Student: The target is a STAS/SEC14 domain-containing protein from Flavobacteriaceae, with this sequence: MEFEKSKYSKILNYYKIEKPFGNFYLCEHFFIAELSEGIHFDWKMIENVSVDLIDYYGNKTSLGYISNRINSYSIDPHFWNKIDKKYGIFTNSAIVYYNEMMYMNATLEKQFSNINIKRCISLEEAINWVLEKETNK

The starting minibinder is: MTKLELLKEQYYYLEDKYRRLPGGIPGIKYLPPEEKKYVKEMEYVLDAIRNGLKWMLEEGLVEDVEEAKEVIEKAEKLMEEIR

Structure prediction before any mutation:
Amino acid sequence: MEFEKSKYSKILNYYKIEKPFGNFYLCEHFFIAELSEGIHFDWKMIENVSVDLIDYYGNKTSLGYISNRINSYSIDPHFWNKIDKKYGIFTNSAIVYYNEMMYMNATLEKQFSNINIKRCISLEEAINWVLEKETNK
Amino acid sequence: MTKLELLKEQYYYLEDKYRRLPGGIPGIKYLPPEEKKYVKEMEYVLDAIRNGLKWMLEEGLVEDVEEAKEVIEKAEKLMEEIR
């Protein structure tokens, strides 16, 4: 389900960032990415949005990340490790998938990642997961 | 299981799925839209396998360089066939 159509968009305070490659919803302790159909999410795109994330979150030392895969796209699985090495602030993260192939892709990303990624079937599951790390610390 | 072993197993799983398609790879263009979307998603996973292996090879993270190169070559040939 799209974040803006979910109950969470009415409950959570967030700042929306629109990019040519997707929409990002910046909540207090995590952000949600909904990338565009058919893109290859590359390092230039990651660096582009990282500037906005750093500007918004400032000196925050931990941040949850939710990839809500309402659209199908490709990503190099090693980028999770590269993000963690460069920024080092990501805690529990989630990938919300909606079919078998996107689950398989998420499995590859989890295997390449040092970040604690949960493959989720819903936004509710993903939000609970990313908040669990933030609240238990 | 190593990352190389995982990626190799996933490559052969995808190759088998492509070979079992009705009409094979040439038949993809005749599939219903929802099935074409699923096959496109298969291609994204194939691309991720290839790129993950290339990165591992570039970073010196594989125990068996020849095996990694073989799987990369197979993935690239399959992707050419899909084009």
């Amino acid at each position: 389900m799209e974040f803006e159509k979910s109950k969470y968009s009415k409950i959570l305070n967030y700042y929306k960032i629109e990019k040519p490659f997707g929409n990002f919803y910046l909540c207090e302790h995590f952000f949600i990415a909904e990338l565009s159909e058919g893109i290859h999410f590359d390092w230039k795109m990651i660096e582009n949005v990282s500037v906005d994330l750093i500007d918004y979150y400032g000196n925050k030392t931990s941040l949850g990340y939710i990839s809500n895969r309402i659209n199908s796209y490709s990503i190099d699985p090693h980028f999770w490790n590269k993000i963690d090495k460069k920024y080092g602030i990501f805690t529990n993260s989630a990938i919300v998938y909606y079919n078998e192939m996107m689950y398989m892709n998420a499995t590859l990303e989890k295997q390449f990642s040092n970040i604690n990624i949960k493959r989720c079937i819903s936004l509710e599951e993903a939000i609970n997961w990313v908040l669990e790390k933030e609240t238990n610390k | 299981m190593t990352k190389l072993e995982l990626l190799k197993e996933q490559y052969y799983y995808l190759e088998d799925k492509y070979r079992r398609l009705p009409g094979g790879i040439p038949g993809i263009k005749y599939l219903p839209p929802e099935e074409k979307k699923y096959v496109k998603e298969m291609e994204y996973v194939l691309d991720a396998i290839r790129n993950g292996l290339k990165w591992m090879l570039e970073e010196g993270l594989v125990e068996d360089v020849e095996e990694a190169k073989e799987v990369i070559e197979k993935a690239e040939k399959l992707m050419e066939e899909i084009r």

Tutor: Nothing here is measured in a lab; the structures and the effect of each edit are all computed predictions.

Student: How would the binder edits Tyr38→Glu, Glu41→Asp and Glu43→Asp change the interaction with the target?

Tutor: They would strengthen it, by prediction, so this design becomes the reference, the best so far and the basis for further edits. All three sit in binder helix 3. Tyr38 hydrogen-bonds to target Glu100 and rests against target Met101, whereas Glu38 merely puts a like charge near Glu100. The shorter Asp41 keeps the hydrogen bonds to target Ser72 and Asn99, and position 43 has no lasting contact either way. Elsewhere, binder Lys17 gains a salt bridge to target Glu100, while binder Leu14 and Ala48 lose packing. These mixed changes don't clearly explain the gain, and no single edit can take the credit.

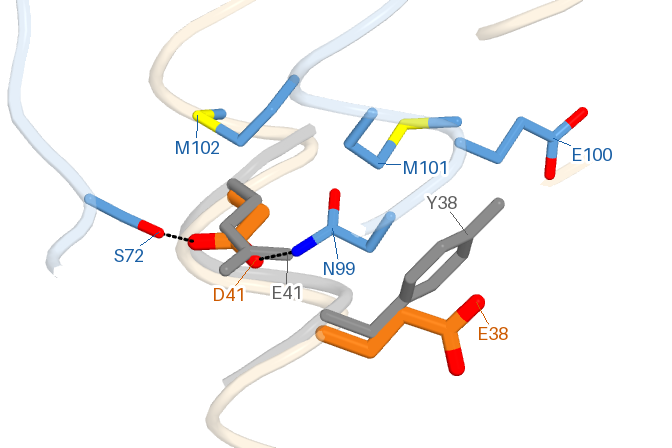
Glu41→Asp and Tyr38→Glu, with old side chains in gray, new ones in orange, and target Ser72, Asn99, Glu100, Met101 and Met102 in blue. Dashes in these pictures mark polar contacts in a single prediction; the text goes by what most predictions agree on, which may be fewer bonds.

Student: True or false: with Val45→Lys, the binder no longer binds the target as well as the reference.

Tutor: True, it is predicted to bind far less well. Val45, in helix 3, nestles against target Met101 and Met104. Lysine reaches both, and target Asn105 too, but binder Gln10 loses its contacts with target Met104 and Leu108. A new salt bridge from binder Lys40 to target Glu37 doesn't rescue the design. A long, charged side chain probably fits poorly in a greasy spot that suits compact valine.

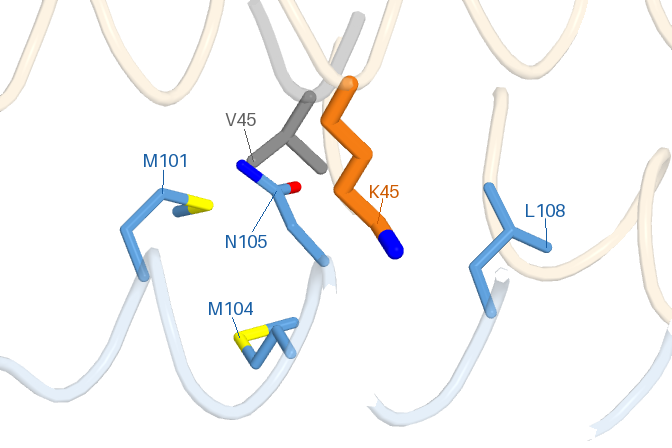
Val45→Lys beside target Met101, Met104, Asn105 and Leu108.

Student: Do Lys3→Asn, Asn51→Glu and Trp55→Ser strengthen or weaken the complex?

Tutor: They greatly weaken the modelled complex. In helix 3, Asn51 hydrogen-bonds to target Asp76, while Glu51 confronts it with another negative charge. Trp55 covers target His78 and Phe112; serine keeps the His78 contact and hydrogen-bonds to Asp76, but leaves Phe112. In helix 1, Asn3 adds a hydrogen bond to target Gln111, which lysine only brushes. Repulsion and lost aromatic packing are both plausible causes, though this trial can't separate them.

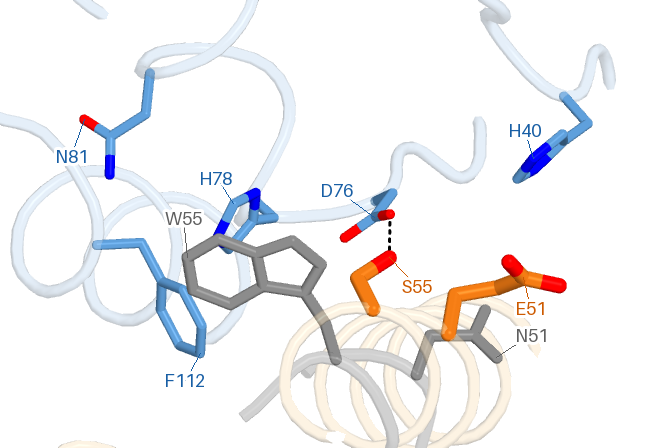
Asn51→Glu and Trp55→Ser among target residues including Asp76, His78 and Phe112.

Student: How does Asp47→Thr alter the way the binder recognises the target?

Tutor: Predicted recognition is essentially unchanged, and the reference stays. Asp47, in helix 3, lies near the like charge of target Asp76. Threonine removes that pairing but forms no stable contact of its own, so the repulsion seems to cost little in this design.

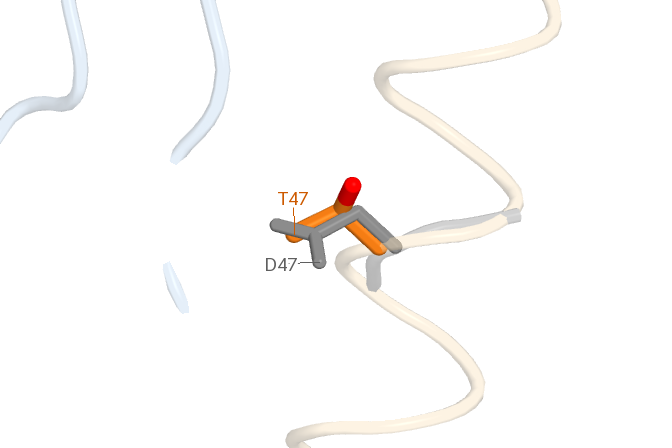
Asp47→Thr, with no target residue near enough to be drawn.

Student: How would Leu6→His, Asp41→Tyr and Trp55→Glu change the interaction?

Tutor: They would be expected to weaken it severely. In the reference, Leu6 in helix 1 leans on target Gln111, Asp41 hydrogen-bonds to target Ser72 and Asn99, and Trp55 lies against target His78 and Phe112. The edited binder can't be placed reliably on the target, so there are no new contacts to interpret. Crowding at 41 or losing the ring at 55 might contribute, but that is conjecture.

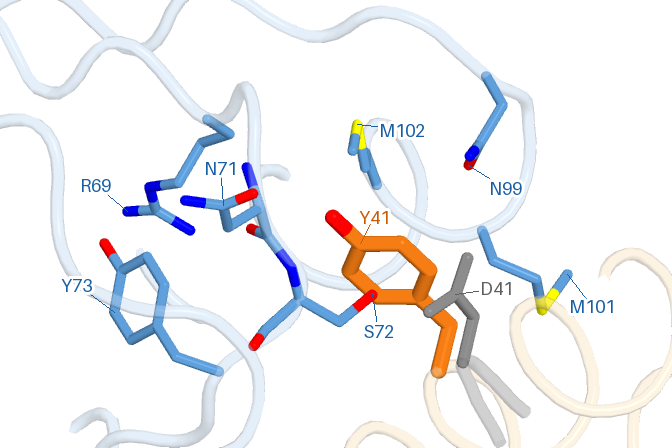
Asp41→Tyr among target residues including Ser72, Tyr73, Asn99 and Met101.

Student: True or false: with Ile49→Leu, the binder no longer binds as well as the reference.

Tutor: False; it is predicted to bind about as well, and the edit isn't kept. At this helix 3 position, both side chains just graze target Leu108. They are equally large and similarly hydrophobic, so moving the branch point probably changes little.

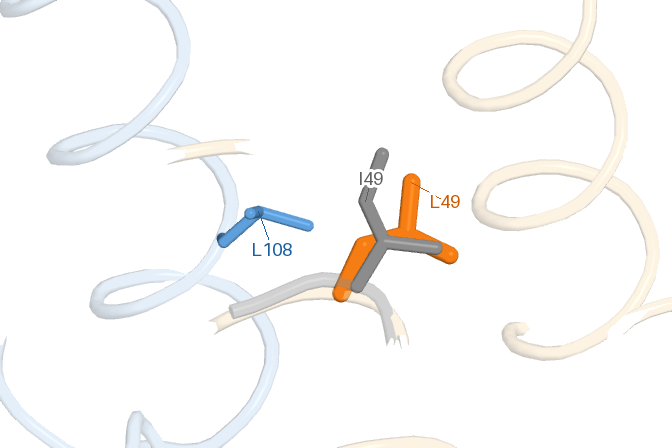
Ile49→Leu near target Leu108.

Student: Do Lys37→Arg, Ile49→Phe and Gly52→Ile strengthen or weaken the complex?

Tutor: They weaken it in the prediction. Along helix 3, Arg37 preserves the salt bridge to target Glu37 but drops lysine's hydrogen bond to target Ser72. Positions 49 and 52 go from glancing contact to real packing: Phe49 on target Met104 and Leu108, and Ile52 on target Pro77, His78 and Phe112. Meanwhile, binder Leu6, Gln10 and Trp55 lose touch with target Gln111, Leu108 and Phe112, respectively. The added bulk may prop the surfaces apart, making new contacts at the expense of existing ones.

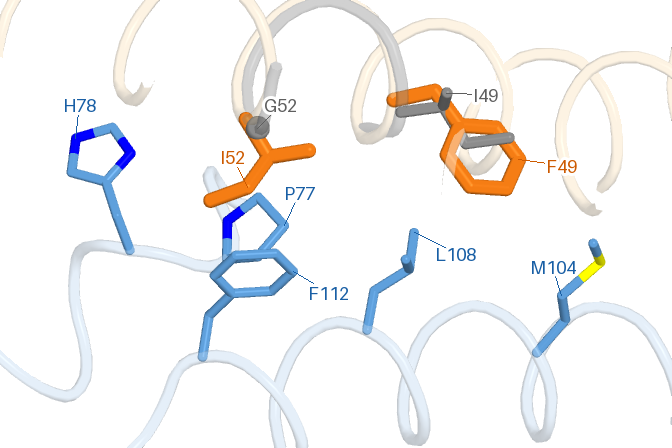
Gly52→Ile and Ile49→Phe with target Pro77, His78, Met104, Leu108 and Phe112.

Student: How do Gln10→Glu, Gly52→Asn and Met56→Arg alter recognition of the target?

Tutor: Computed recognition worsens. Glu10, in helix 1, meets target Met104 and Leu108 as glutamine does. Arg56 replaces methionine against target Phe112, and Asn52 now presses on that ring too. Binder Asn51 also loses its hydrogen bond and packing with target Asp76. That loss could matter, as could setting two charges against nonpolar surfaces, where they give up water without gaining a partner.

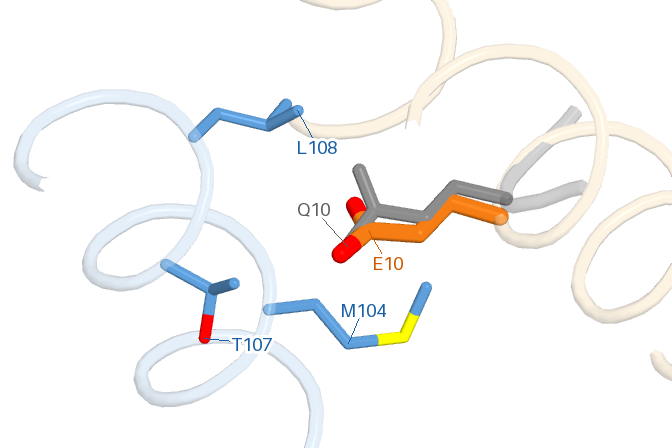
Gln10→Glu beside target Met104, Thr107 and Leu108.

Student: How would Asp41→Glu, restoring the starting residue, change the interaction?

Tutor: It likely wouldn't change it, going by the prediction, so Asp41 stays. Both acids hydrogen-bond to target Ser72 and Asn99 and contact target Met101. Glutamate trades packing on target Met102 for Ser72, and binder Lys37 loses its hydrogen bond to that serine. Shortening this side chain therefore seems unlikely to explain the first trial's gain by itself.

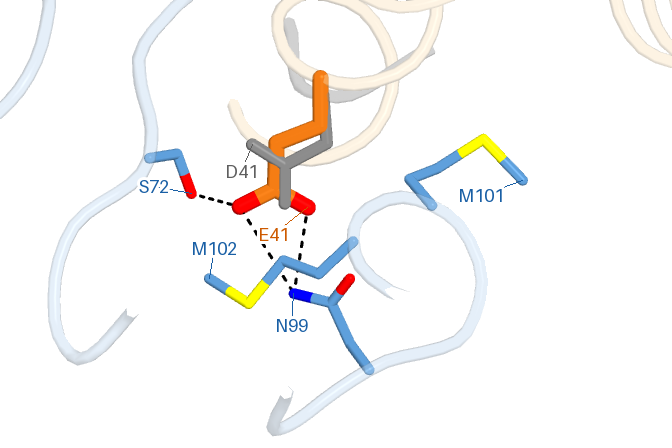
Asp41→Glu with target Ser72, Asn99, Met101 and Met102.

Student: True or false: with Lys3→Ile and Trp55→Tyr, the binder no longer binds as well as the reference.

Tutor: False; predicted binding is about equal, and neither edit is carried forward. Ile3 sits more fully against target Gln111 and Phe112 than lysine does, and Tyr55 keeps tryptophan's contacts with target His78 and Phe112. Set beside the trials containing serine or glutamate at 55, this suggests an aromatic ring is useful there, although each of those trials includes other edits.

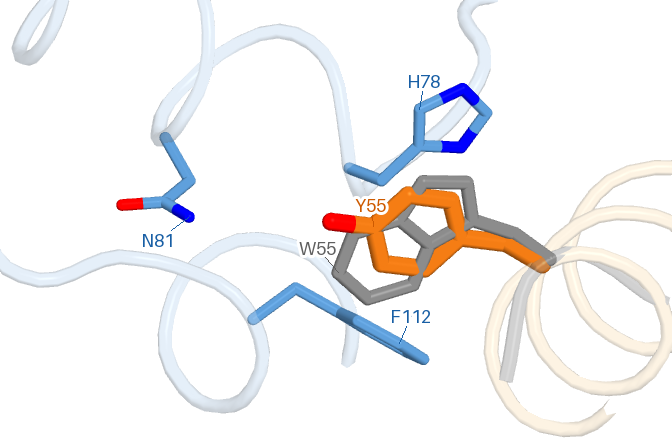
Trp55→Tyr with target His78, Asn81 and Phe112.

Student: Does Glu38→Arg strengthen or weaken the complex?

Tutor: It is predicted to do neither, so Glu38 remains. Arginine removes the like charge near target Glu100, but doesn't settle into a salt bridge or any other persistent contact. Since reversing the charge makes so little difference, charge at this position probably matters little.

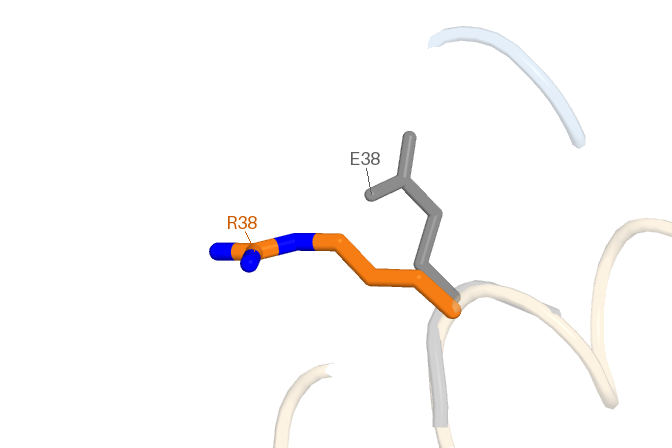
Glu38→Arg, with no target residue close enough to be shown.

Student: How does Gln10→Phe alter the way the binder recognises the target?

Tutor: Predicted recognition improves, and this becomes the reference. Glutamine lies on target Met104 and Leu108; phenylalanine keeps both and extends to target Thr107. As the only edit, it earns the credit. A broad ring likely covers this largely hydrophobic face of the target's helix better than a polar amide can.

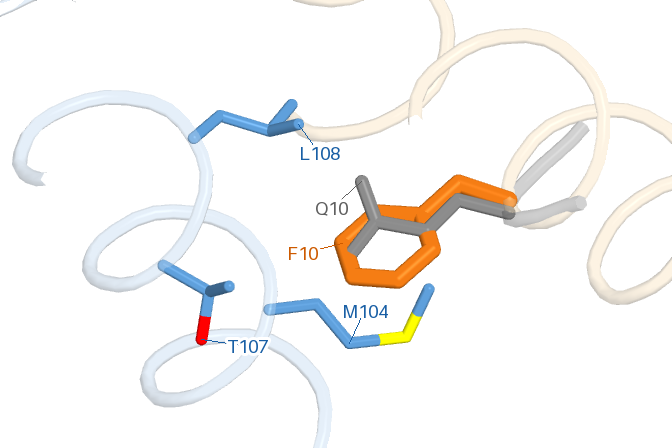
Gln10→Phe beside target Met104, Thr107 and Leu108.

Student: How would Phe10→Tyr together with Asp47→Thr change the interaction?

Tutor: They would strengthen the modelled interaction, and both enter the reference. Tyr10 covers the same three target residues as phenylalanine, while Thr47 removes the like charge near target Asp76. Binder Met1 gains a backbone hydrogen bond to target Gln111, though binder Lys17 loses its salt bridge and binder Asp41 now lies near the like charge of target Glu37. Asp47→Thr alone is neutral in the earlier reference, which hints at tyrosine as the cause. However, the edits may work together, and the contacts show no specific role for tyrosine's hydroxyl.

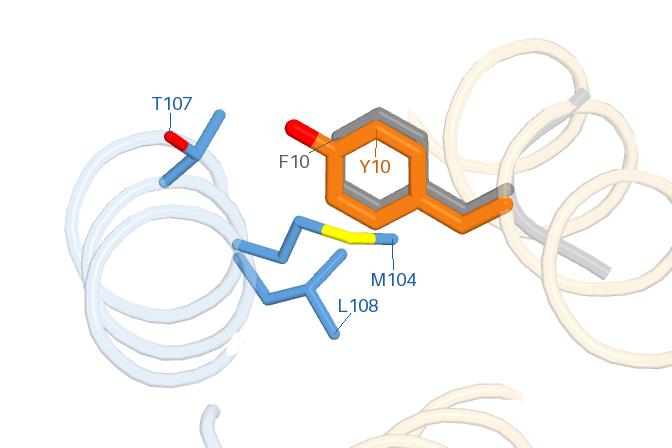
Phe10→Tyr beside target Met104, Thr107 and Leu108.

Student: True or false: with Lys3→Ile, Asp41→Gly and Thr47→Ser, the binder no longer binds as well as the reference.

Tutor: False; it is expected to bind about as well, and the reference stands. Ile3 keeps lysine's contacts, and Ser47, like threonine, makes no lasting ones. Gly41 gives up the hydrogen bonds to target Ser72 and Asn99, and binder Met1 and Lys37 lose their polar contacts too. Removing the acid near target Glu37 may compensate, but the contacts don't fully explain why so many losses are tolerated.

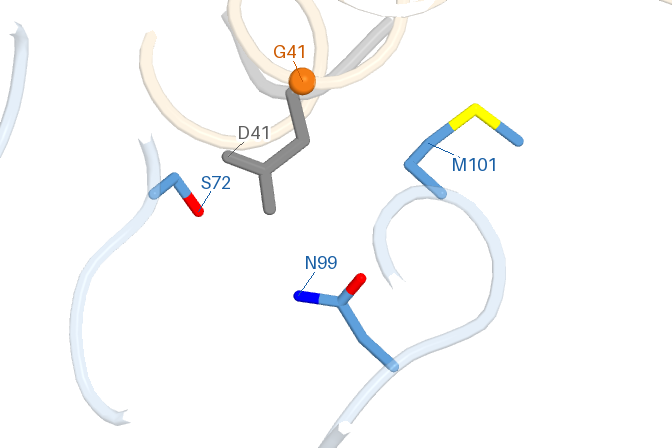
Asp41→Gly with target Ser72, Asn99 and Met101.

Student: Does Tyr44→His strengthen or weaken the complex?

Tutor: It does neither in the prediction, so tyrosine stays. From helix 3, Tyr44 lies along the target loop of Ser72, Tyr73 and Ser74. Histidine keeps those contacts and adds target Gly38, suggesting that either flat ring can serve.

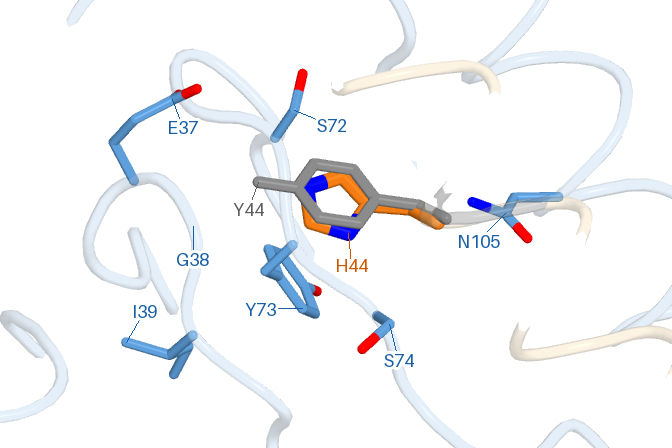
Tyr44→His among target residues including Gly38, Ser72, Tyr73 and Ser74.

Student: How do Tyr44→Glu, Asn51→Tyr and Gly52→Asp alter recognition?

Tutor: Recognition is predicted to worsen. Glu44 stays on the loop and hydrogen-bonds to the backbone of target Ser74, but has no ring to offer. Tyr51 contacts target His40, abandoning asparagine's hydrogen bond to target Asp76. Asp52 pushes a charge against nonpolar target Pro77 and Phe112, which glycine only skims. Binder Met1 and Lys3 also lose their contacts with target Gln111. Any of the three edits could be responsible.

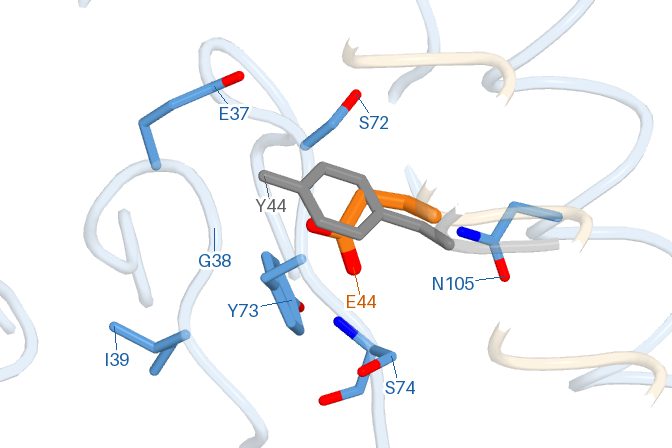
Tyr44→Glu among target residues including Glu37, Ser72, Tyr73 and Ser74.

Student: Which design is best overall?

Tutor: It is the current reference, predicted to bind far better than the start, with a confidently modelled interface. Its net edits are Gln10→Tyr, Tyr38→Glu, Glu41→Asp, Glu43→Asp and Asp47→Thr, giving: MTKLELLKEYYYYLEDKYRRLPGGIPGIKYLPPEEKKEVKDMDYVLTAIRNGLKWMLEEGLVEDVEEAKEVIEKAEKLMEEIR

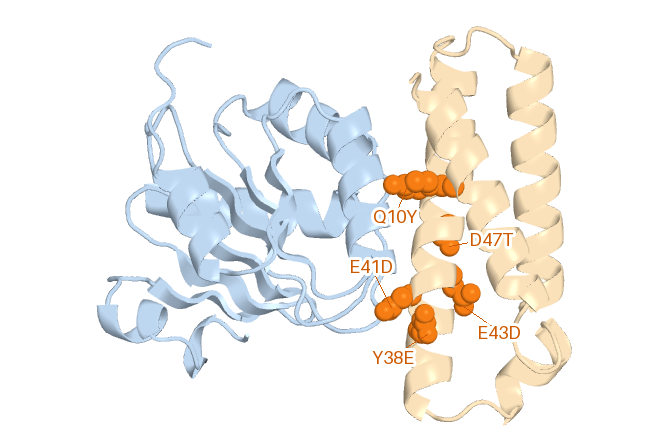
The whole final complex, with the target in pale blue, the binder in pale orange and side chains that differ from the start as orange spheres.

Student: What does this target want from a binder?

Tutor: The predictions favor hydrophobic cover, from binder helices 1 and 3, over target Met101, Met104, Leu108 and Phe112. Single edits give the clearest lessons: an aromatic ring at binder position 10, with tyrosine in the best design, and compact, nonpolar valine rather than lysine at 45. Binder Leu6, Leu7, Tyr13, Leu14, Met42 and Met56 complete that cover, though none is tested alone.

More tentatively, the predictions favor tryptophan or tyrosine at binder position 55, tyrosine or histidine at 44, asparagine at 51 to hydrogen-bond with target Asp76, and glycine at 52. Binder positions 3 and 38 are more forgiving, and 49 takes isoleucine or leucine. A small neutral residue suits 47, while 41 accepts either acid or even glycine.

They argue against placing charges on the hydrophobic patch. From combined edits only, they also disfavor an acid at 51 facing target Asp76, losing the ring at 55, and adding much bulk at 41, 49 or 52.